The target is an Lrp/AsnC family transcriptional regulator from Thermofilum sp.

Target sequence (residues written without a prefix): MKRYVLAFVLANIRTGMEYDVISEVKKIDGVKEAYITYGAWDAIIRVEVSSLSELDKVVTMIRSIQGVEYTTTLVGV

Starting antibody Fv (heavy chain H: and light chain L:, each numbered sequentially): VH: EVQLEQSGAELMKPGASVKISCKATGYTFTHYSIEWIKQRPGHSLEWIGEIAPRDGKTYYNEKVKGKVTFTADASSNTAYMQLSSLTSEDSAVYYCARPDGGLAYWGQGTTLTVSS VL: DIELTQSPATLSVTPGDSVSLSCRASQSIGYSLHWYQQKSHESPRLLIKYASTRISGIPSRFSGSGSGTDFTLSINSVETEDFGVYFCQQGYSTPLTFGGGTKLDIK

The two are predicted to dock like this:
């Protein structure tokens, strides 16, 4: 039986990079949705992966995108 | 097809100001930042800063603070970089570029020569 | 500022040789490392983004690897058209920075 890890990554994005960041994020395996948001965070990204180690890889890839300044991850239970 | 076309070479005297243009075609200009890069002969590339054309927000490398001003005109899809109080240290090729992950699209470069 | 150190400064090879170019970051940058080729009197050309993703149209003999602080650009079976200077660039944080370059000379 496969386990699925559901997570939401919240990101702050440098002004002017929003479309580039969202485009790059959507190319990452495990990313299911990504939206630009208003408020304290500039984007929300829904991630579904098979393990916590894969989640860490996805988060590292998101944080590596030019324009992504900060992230926090909310792991689903 | 994304293209960035820069204004032509400039020969300037010390103390003058110059304005270099970067006209964007093939994409929605207000959706992406324009990056500006300096390259002196035989040297690496130096990031000058960027402008977000949607609202005019700018970020400058601290090393060029007070030297450089970016503007953008959404009606003409053109970004501008103005260099003031020119010195021989400003002699370089200047590029505009647009990201697509890395800097995927580059202008042809504008050569600035400041004669001492 | 994040410093990128490229080595070697110059690399002279015979066409058909395989080579590796190094880029080392002064702090971890995750995968936020891009590789460019610049030929004489031309704009830089993006080859590899995010350490290992080859750009469409770039020959498969180019590949990138690494993460964190140590990154490598590999060219399998160098061709005469590969002559030029290769730069790495980090996109992790501002100011964006470039390495000093590796000049690839074809014998």
């Amino acid at each position: 039986m496969k386990r699925y890890v559901l997570a939401f990554v919240l990101a702050n994005i440098r002004t002017g990079m929003e479309y580039d960041v969202i485009s790059e994020v959507k190319k990452i395996d495990g990313v299911k949705e990504a939206y630009i948001t208003y408020g304290a965070w500039d984007a929300i990204i829904r991630v579904e992966v098979s393990s916590l180690s894969e989640l860490d890889k996805v988060v590292t890839m998101i944080r590596s995108i030019q324009g992504v300044e900060y992230t926090t991850t909310l792991v689903g239970v | 097809e994304v293209q960035l076309e820069q204004s032509g070479a400039e020969l300037m005297k010390p103390g003058a100001s110059v304005k270099i243009s970067c006209k964007a075609t093939g994409y929605t200009f207000t959706h992406y930042s324009i990056e500006w890069i300096k390259q002196r002969p035989g040297h690496s590339l130096e990031w000058i800063g960027e402008i977000a054309p949607r609202d005019g927000k700018t970020y400058y490398n601290e090393k060029v603070k007070g030297k450089v001003t970016f503007t953008a005109d959404a009606s003409s899809n053109t970004a501008y970089m103005q260099l003031s109080s020119l010195t021989s240290e400003d002699s370089a090729v200047y590029y505009c570029a647009r990201p697509d992950g890395g800097l995927a699209y580059w202008g042809q470069g504008t050569t600035l020569t400041v004669s001492s | 500022d994040i410093e990128l150190t490229q080595s070697p400064a110059t690399l002279s090879v015979t066409p058909g040789d395989s080579v590796s170019l190094s880029c080392r970051a002064s702090q971890s940058i995750g995968y936020s490392l891009h590789w460019y080729q610049q030929k004489s009197h031309e704009s830089p050309r993006l080859l590899i983004k995010y350490a290992s993703t080859r750009i469409s149209g770039i020959p498969s003999r180019f590949s990138g690897s690494g993460s964190g602080t140590d990154f490598t650009l590999s060219i399998n079976s160098v061709e005469t058209e590969d002559f030029g200077v290769y730069f790495c660039q980090q996109g992790y944080s501002t100011p964006l920075t470039f390495g000093g370059g590796t000049k690839l000379d074809i014998k």

All structures and outcomes here come from prediction, not measurement.

## Trial 1: Around R14

What happens with H:E50R, H:Y59D, L:Y50A and L:G91S? H:E50 forms a salt bridge with target R14, H:Y59 rests against that arginine, L:Y50 covers E24 and I65, and L:G91 grazes Q66.

The variant ranks far lower than the start, with no reliable pose. Placing arginine beside R14 probably turns attraction into repulsion. Like any variant that ranks lower, it is discarded.

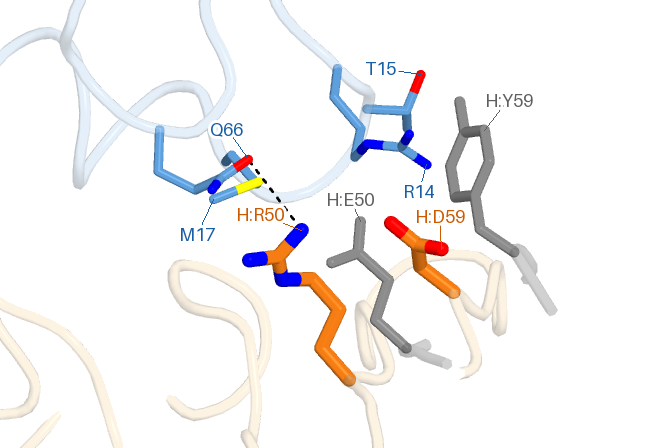
H:E50R and H:Y59D near R14 and T15, with old side chains gray, new ones orange and target residues blue. Throughout, dashed lines are the polar contacts of just the one model drawn; the text follows the consensus of the predictions, so the two can differ.

## Trial 2: CDR-H3 and the light framework

How do H:P99T, L:K49N and L:I55V fare? H:P99 lies against M17, L:K49 pairs with E24 but sits near positive K27, and L:I55 makes no lasting contact.

Predicted affinity is far higher, making this the running best. H:T99 hydrogen-bonds to D20, while neither new light-chain residue steadily touches the target. The added bond or reduced repulsion from K27 may contribute.

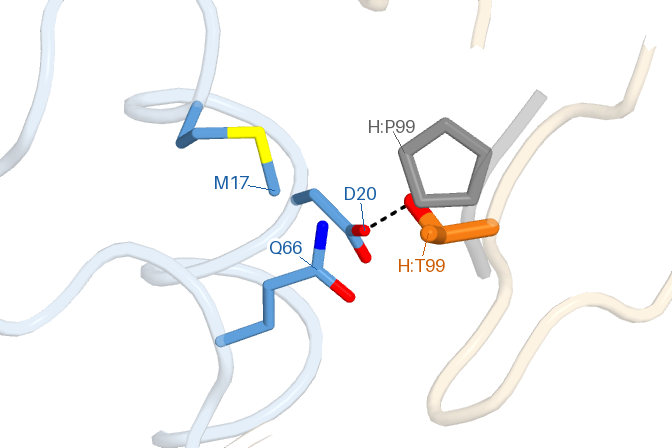
H:P99T beside M17, D20 and Q66.

## Trial 3: CDR-H1 and CDR-H3

What about H:Y32K, H:E35Y, H:D100S and H:G101M? H:Y32 contacts D20, H:E35 hydrogen-bonds to Q66, H:D100 pairs with K27 near D20 and E24, and the H:G101 backbone bonds to E24.

Computed binding goes down sharply, and the pose is uncertain. Tyrosine and methionine may crowd the interface.

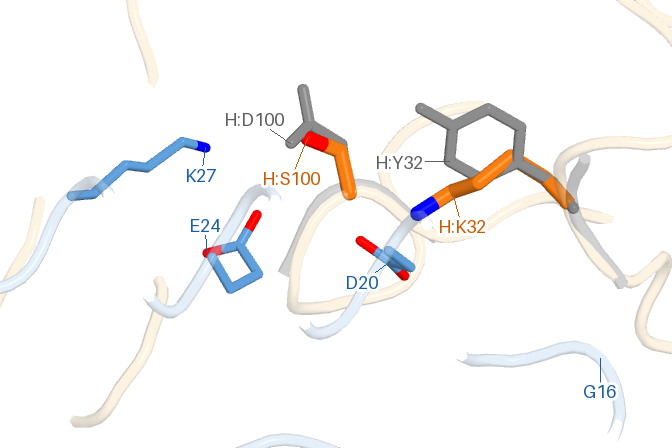
H:Y32K and H:D100S overlaid on the earlier pose, near D20, E24 and K27.

## Trial 4: Two arginines and a histidine

Where do H:E50R, H:Y59R and L:G91H lead? Both original heavy-chain residues engage R14, while L:G91 brushes S64, I65 and Q66.

The design scores far below the running best and cannot be placed reliably. Two arginines facing R14 would plausibly repel it.

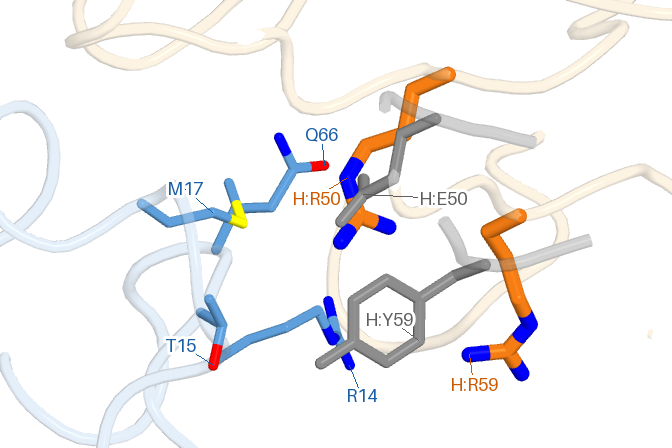
H:E50R and H:Y59R around R14 and T15.

## Trial 5: Facing E24 and Q66

What follows from H:G101D, L:Y50L and L:L96F? The H:G101 backbone bonds to E24, L:Y50 lies over E24 and I65, and L:L96 meets Q66.

Predicted affinity is much lower, with no dependable pose. The aspartate may repel E24, and leucine may poorly replace tyrosine's flat ring.

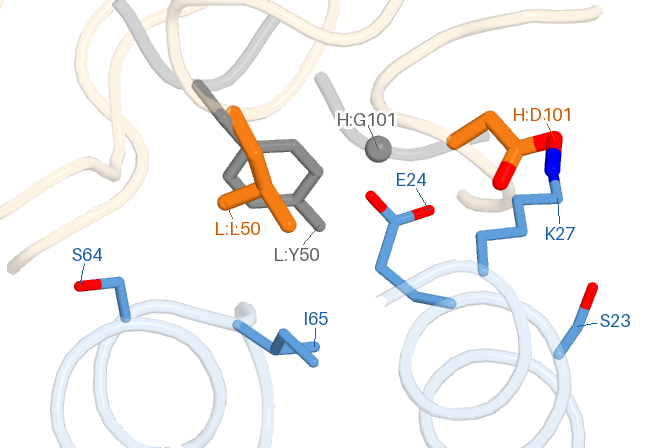
L:Y50L and H:G101D near E24, K27 and I65.

## Trial 6: Across four loops

How does the design respond to H:Y59R, H:D100G, L:Y50F and L:G91T? H:Y59 contacts R14, H:D100 pairs with K27, L:Y50 covers E24 and I65, and L:G91 skims S64 through Q66.

It ranks far lower. H:R59 puts positive charge beside R14, and L:L96 loses Q66. These costs may outweigh a new H:G100 backbone bond to D20, even though L:F50 keeps the ring's contacts and adds S64.

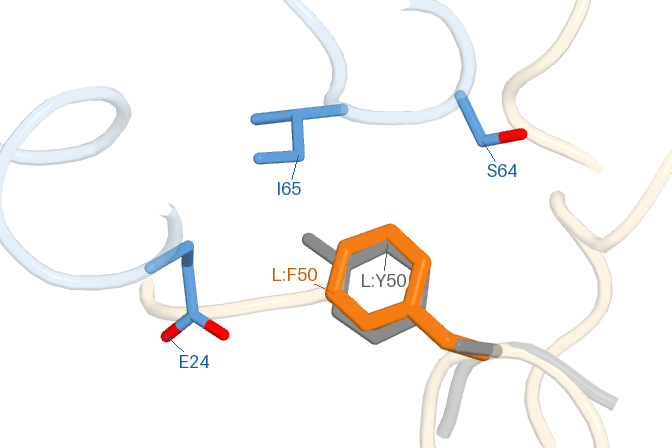
L:Y50F with E24, S64 and I65.

## Trial 7: Both CDR3 loops

What do H:T99D, H:G101N and L:G91E do? H:T99 hydrogen-bonds to D20, the H:G101 backbone bonds to E24, and L:G91 lightly touches S64 through Q66.

Computed binding goes down steeply, leaving the pose unresolved. Extra acids probably suit the region around D20 and E24 poorly, and the glycine sites may lack room.

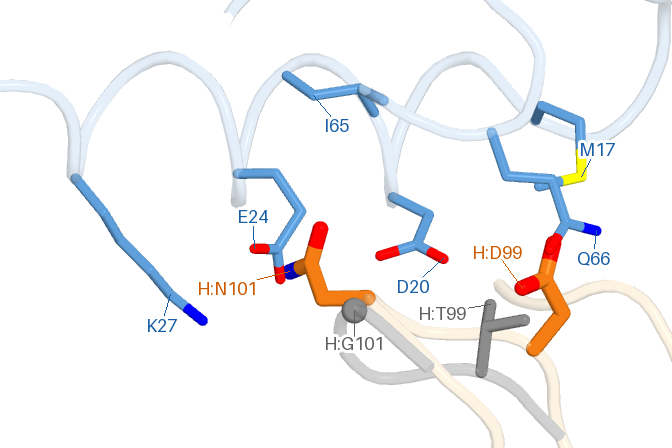
H:G101N and H:T99D overlaid on the earlier pose, near D20 and E24.

## Trial 8: Near T15 and M61

How do H:A52H, H:Y59D, L:Y31W and L:G91T compare? H:A52 grazes T15 and G16, H:Y59 contacts R14, L:Y31 rests on T60 and M61, and L:G91 skims S64 through Q66.

The variant scores far below the running best. Without a trustworthy pose, contacts cannot identify the cause.

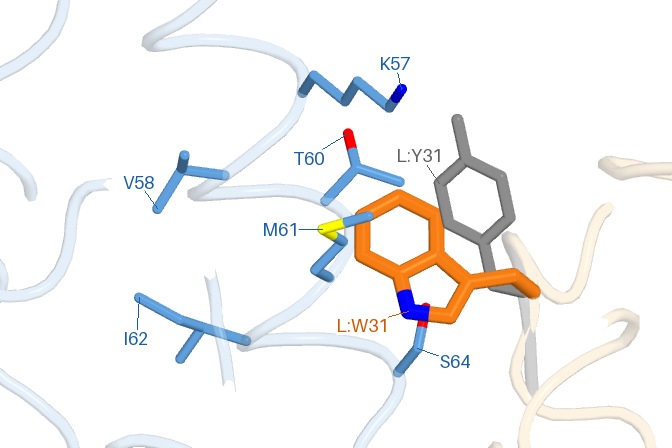
L:Y31W overlaid on the earlier pose, near K57, T60 and M61.

## Trial 9: Along the S64 helix

What comes of H:A52Y, L:G30Y, L:S32T and L:Y92N? L:S32 hydrogen-bonds to the S64 backbone. The others make glancing contacts: H:A52 with T15 and G16, L:G30 with T60 and S64, and L:Y92 with R63.

Predicted affinity is far lower, and no clear pose emerges. Tyrosines may be too bulky where alanine and glycine sit.

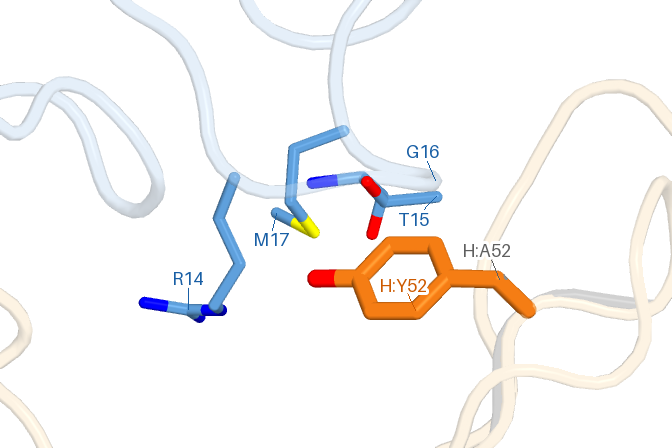
H:A52Y overlaid on the earlier pose, beside T15 and G16.

## Trial 10: Hydroxyl groups

What is the effect of H:A52S, H:T99R, L:Y31F and L:S32A? H:A52 brushes T15 and G16, H:T99 bonds to D20, L:Y31 covers T60 and M61, and L:S32 bonds to the S64 backbone.

The design ranks much lower. Yet H:R99 forms salt bridges with D20 and E24, H:S52 bonds to G16, and L:F31 retains its contacts. L:A32 loses the bond to S64, which may matter, but the contacts do not readily explain so large a drop.

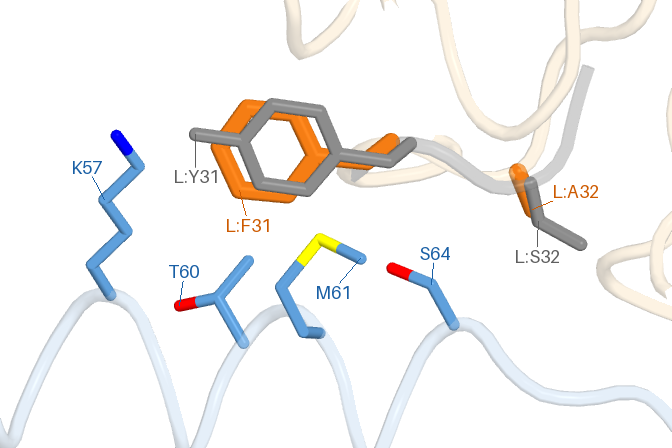
L:Y31F and L:S32A against T60, M61 and S64.

## Trial 11: Two serines and a lysine

Where do H:Y32S, H:D100K and L:T94S leave the design? H:Y32 contacts D20, H:D100 pairs with K27 but lies near acidic D20 and E24, and L:T94 grazes R14.

Computed binding goes up, and this becomes the running best. H:S32 hydrogen-bonds to D20, L:S94 to R14 and H:T99 to Q66, while H:R98 gains a salt bridge with D20. Together with less acid repulsion, these likely outweigh placing H:K100 near K27 and losing the H:G101 bond to E24.

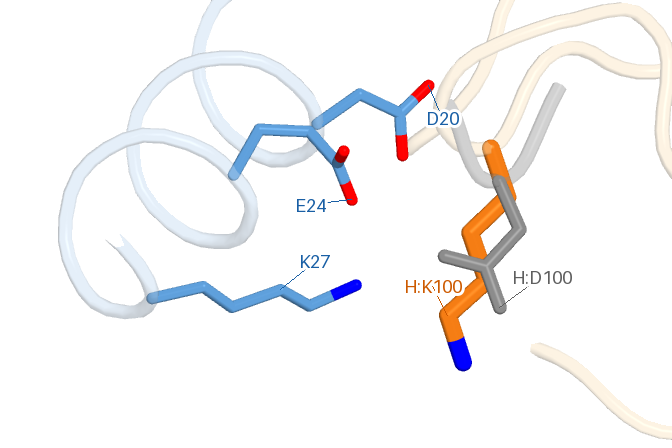
H:D100K among D20, E24 and K27.

## Trial 12: Side-chain size

What happens with H:A52R, L:Y50W and L:L96S? H:A52 skims T15 and G16, L:Y50 now hydrogen-bonds to E24 while touching I65, and L:L96 meets Q66.

The variant scores far below the running best, with no settled pose. Tryptophan lacks the hydroxyl that bonds to E24, and serine may leave a gap beside Q66.

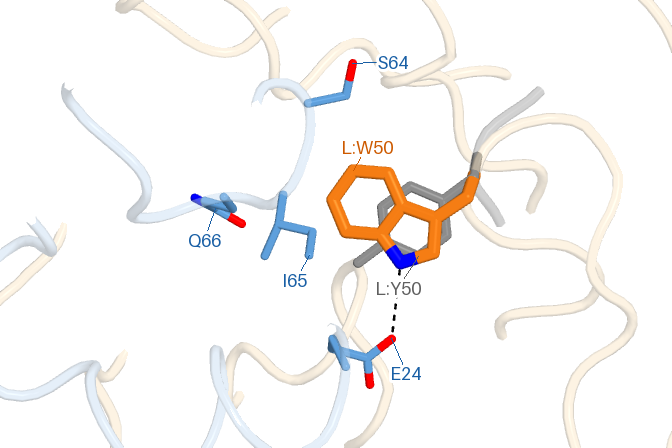
L:Y50W near E24, I65 and Q66.

## Trial 13: Two glycines and an arginine

How do H:R54S, H:G101R and L:G91P fare? The existing contacts are faint: H:R54 with Y19, H:G101 with E24 and Q66, and L:G91 with S64 through Q66.

Predicted affinity is much lower, and placement is unreliable. The glycines may provide space or backbone shapes that arginine and proline cannot.

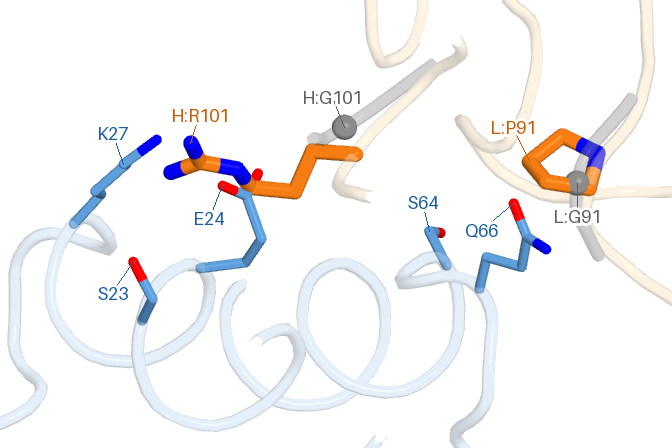
H:G101R and L:G91P overlaid on the earlier pose, near E24 and Q66.

## Trial 14: Partners of R14 and S64

What about H:E50Y, H:Y59N and L:S32N? H:E50 and H:Y59 hold R14 through charge and packing, while L:S32 bonds to the S64 backbone.

The result ranks far lower and has no convincing pose. Losing the acidic partner of R14 is one likely cost.

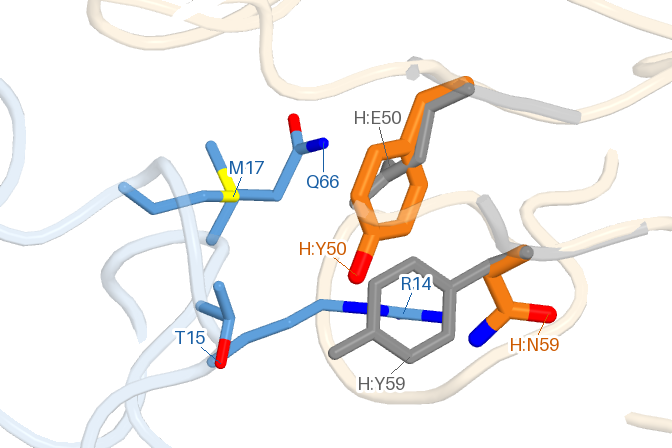
H:E50Y and H:Y59N overlaid on the earlier pose, around R14.

## Trial 15: The original CDR-H3

What do the reversions H:T99P and H:K100D do alongside L:Y31F? H:T99 touches M17 and bonds to Q66, H:K100 sits near K27, and L:Y31 covers T60 and M61.

Computed binding goes down. H:P99 only brushes D20 and Q66, H:D100 pairs with K27 but again faces E24, and H:S33 loses a bond to G16. L:F31 keeps its contacts, so the reversions seem the likelier cause.

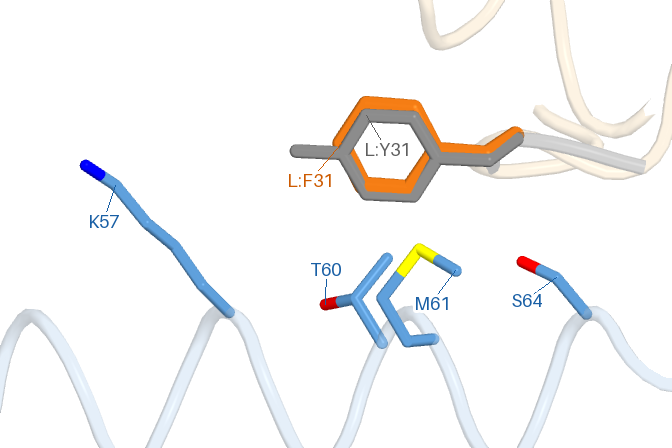
L:Y31F beside T60, M61 and S64.

## Trial 16: The R14 loop

How does the design take H:E50D, H:A52G, L:I29T and L:S94P? H:E50 pairs with R14, L:S94 hydrogen-bonds to it, H:A52 grazes T15 and G16, and L:I29 skims S64.

It scores far below the running best, its pose undetermined. Aspartate keeps the charge but may not reach R14, and proline removes a bonding hydroxyl.

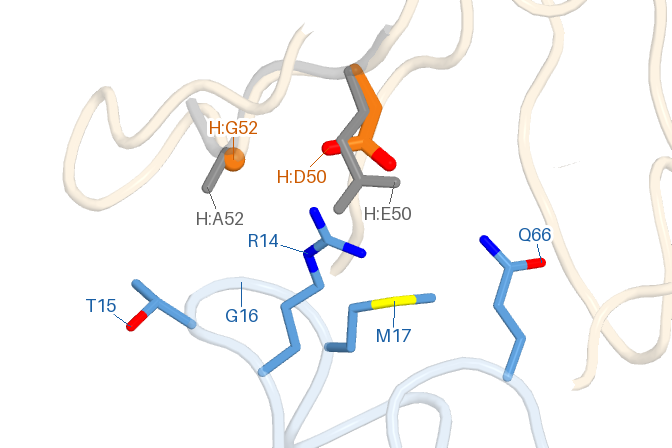
H:E50D and H:A52G overlaid on the earlier pose, near R14, T15 and G16.

## Trial 17: Three tyrosines and a serine

What follows from H:Y59S, L:Y31F, L:S32R and L:Y50N? H:Y59 contacts R14, L:Y31 covers T60 and M61, L:S32 bonds to S64, and L:Y50 engages E24 and I65.

Predicted affinity is far lower, without a reliable pose. Removing two rings probably costs packing, and arginine may not fit beside S64.

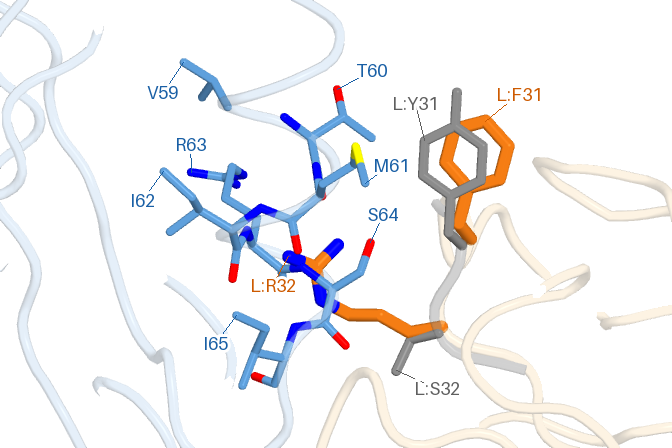
L:S32R and L:Y31F overlaid on the earlier pose, along T60, M61 and S64.

## Trial 18: Rings and an isoleucine

Where do H:E35F, H:D55H, H:T99I and L:Y31W lead? H:E35 and H:T99 hydrogen-bond to Q66, H:T99 also touches M17, H:D55 grazes T15, and L:Y31 rests on T60 and M61.

The variant ranks higher and becomes the running best. H:F35 and H:I99 press against M17, H:H55 meets T15, and L:W31 extends to K57. L:Q89 now bonds to Q66, and H:Y59 to the T15 backbone. Nonpolar packing around methionine plausibly helps, though no mutation is isolated, and L:Y31W also appears in the much lower-ranked trial 8.

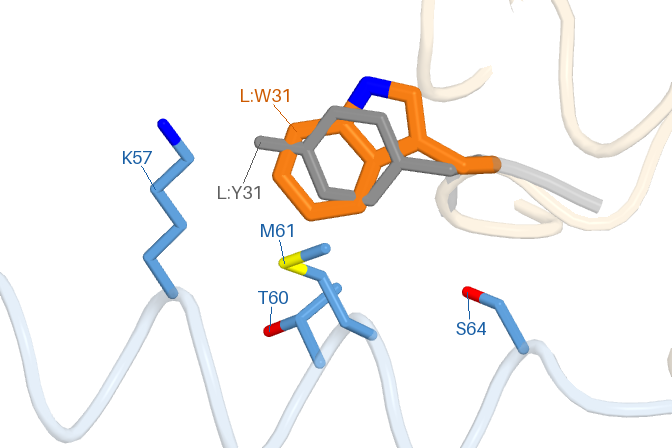
L:Y31W with K57, T60, M61 and S64.

## Which design ranks highest?

The trial 18 design does, scoring far above the start. It carries H:Y32S, H:E35F, H:D55H, H:P99I, H:D100K, L:Y31W, L:K49N, L:I55V and L:T94S.

Final sequence: VH: EVQLEQSGAELMKPGASVKISCKATGYTFTHSSIFWIKQRPGHSLEWIGEIAPRHGKTYYNEKVKGKVTFTADASSNTAYMQLSSLTSEDSAVYYCARIKGGLAYWGQGTTLTVSS VL: DIELTQSPATLSVTPGDSVSLSCRASQSIGWSLHWYQQKSHESPRLLINYASTRVSGIPSRFSGSGSGTDFTLSINSVETEDFGVYFCQQGYSSPLTFGGGTKLDIK

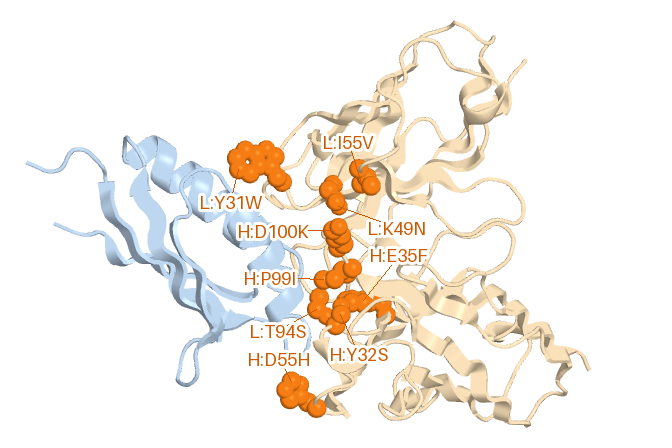
The whole final complex, with the target pale blue, the binder pale orange and side chains that differ from the start as orange spheres.

## What does this target want from a binder?

Because mutations come in groups, single-position preferences are inferences. The predictions favor surrounding target R14 with glutamate at H:50, tyrosine at H:59 and a small hydroxyl at L:94. Nearby, they favor H:S33 bonding to G16 and nonpolar side chains at H:35 and H:99 against M17.

The acidic D20 and E24 suit hydrogen-bond donors and positive partners, namely H:S32, H:R98 and L:Y50. Along the helix from K57 to S64, the predictions favor an aromatic ring at L:31 and serine at L:32, with L:Q89 and L:L96 meeting Q66 just beyond.

They disfavor positive charge facing R14, added acids in CDR-H3, bulk at H:52, and replacing the glycines at H:101 and L:91. Extra salt bridges alone do not ensure higher predicted affinity.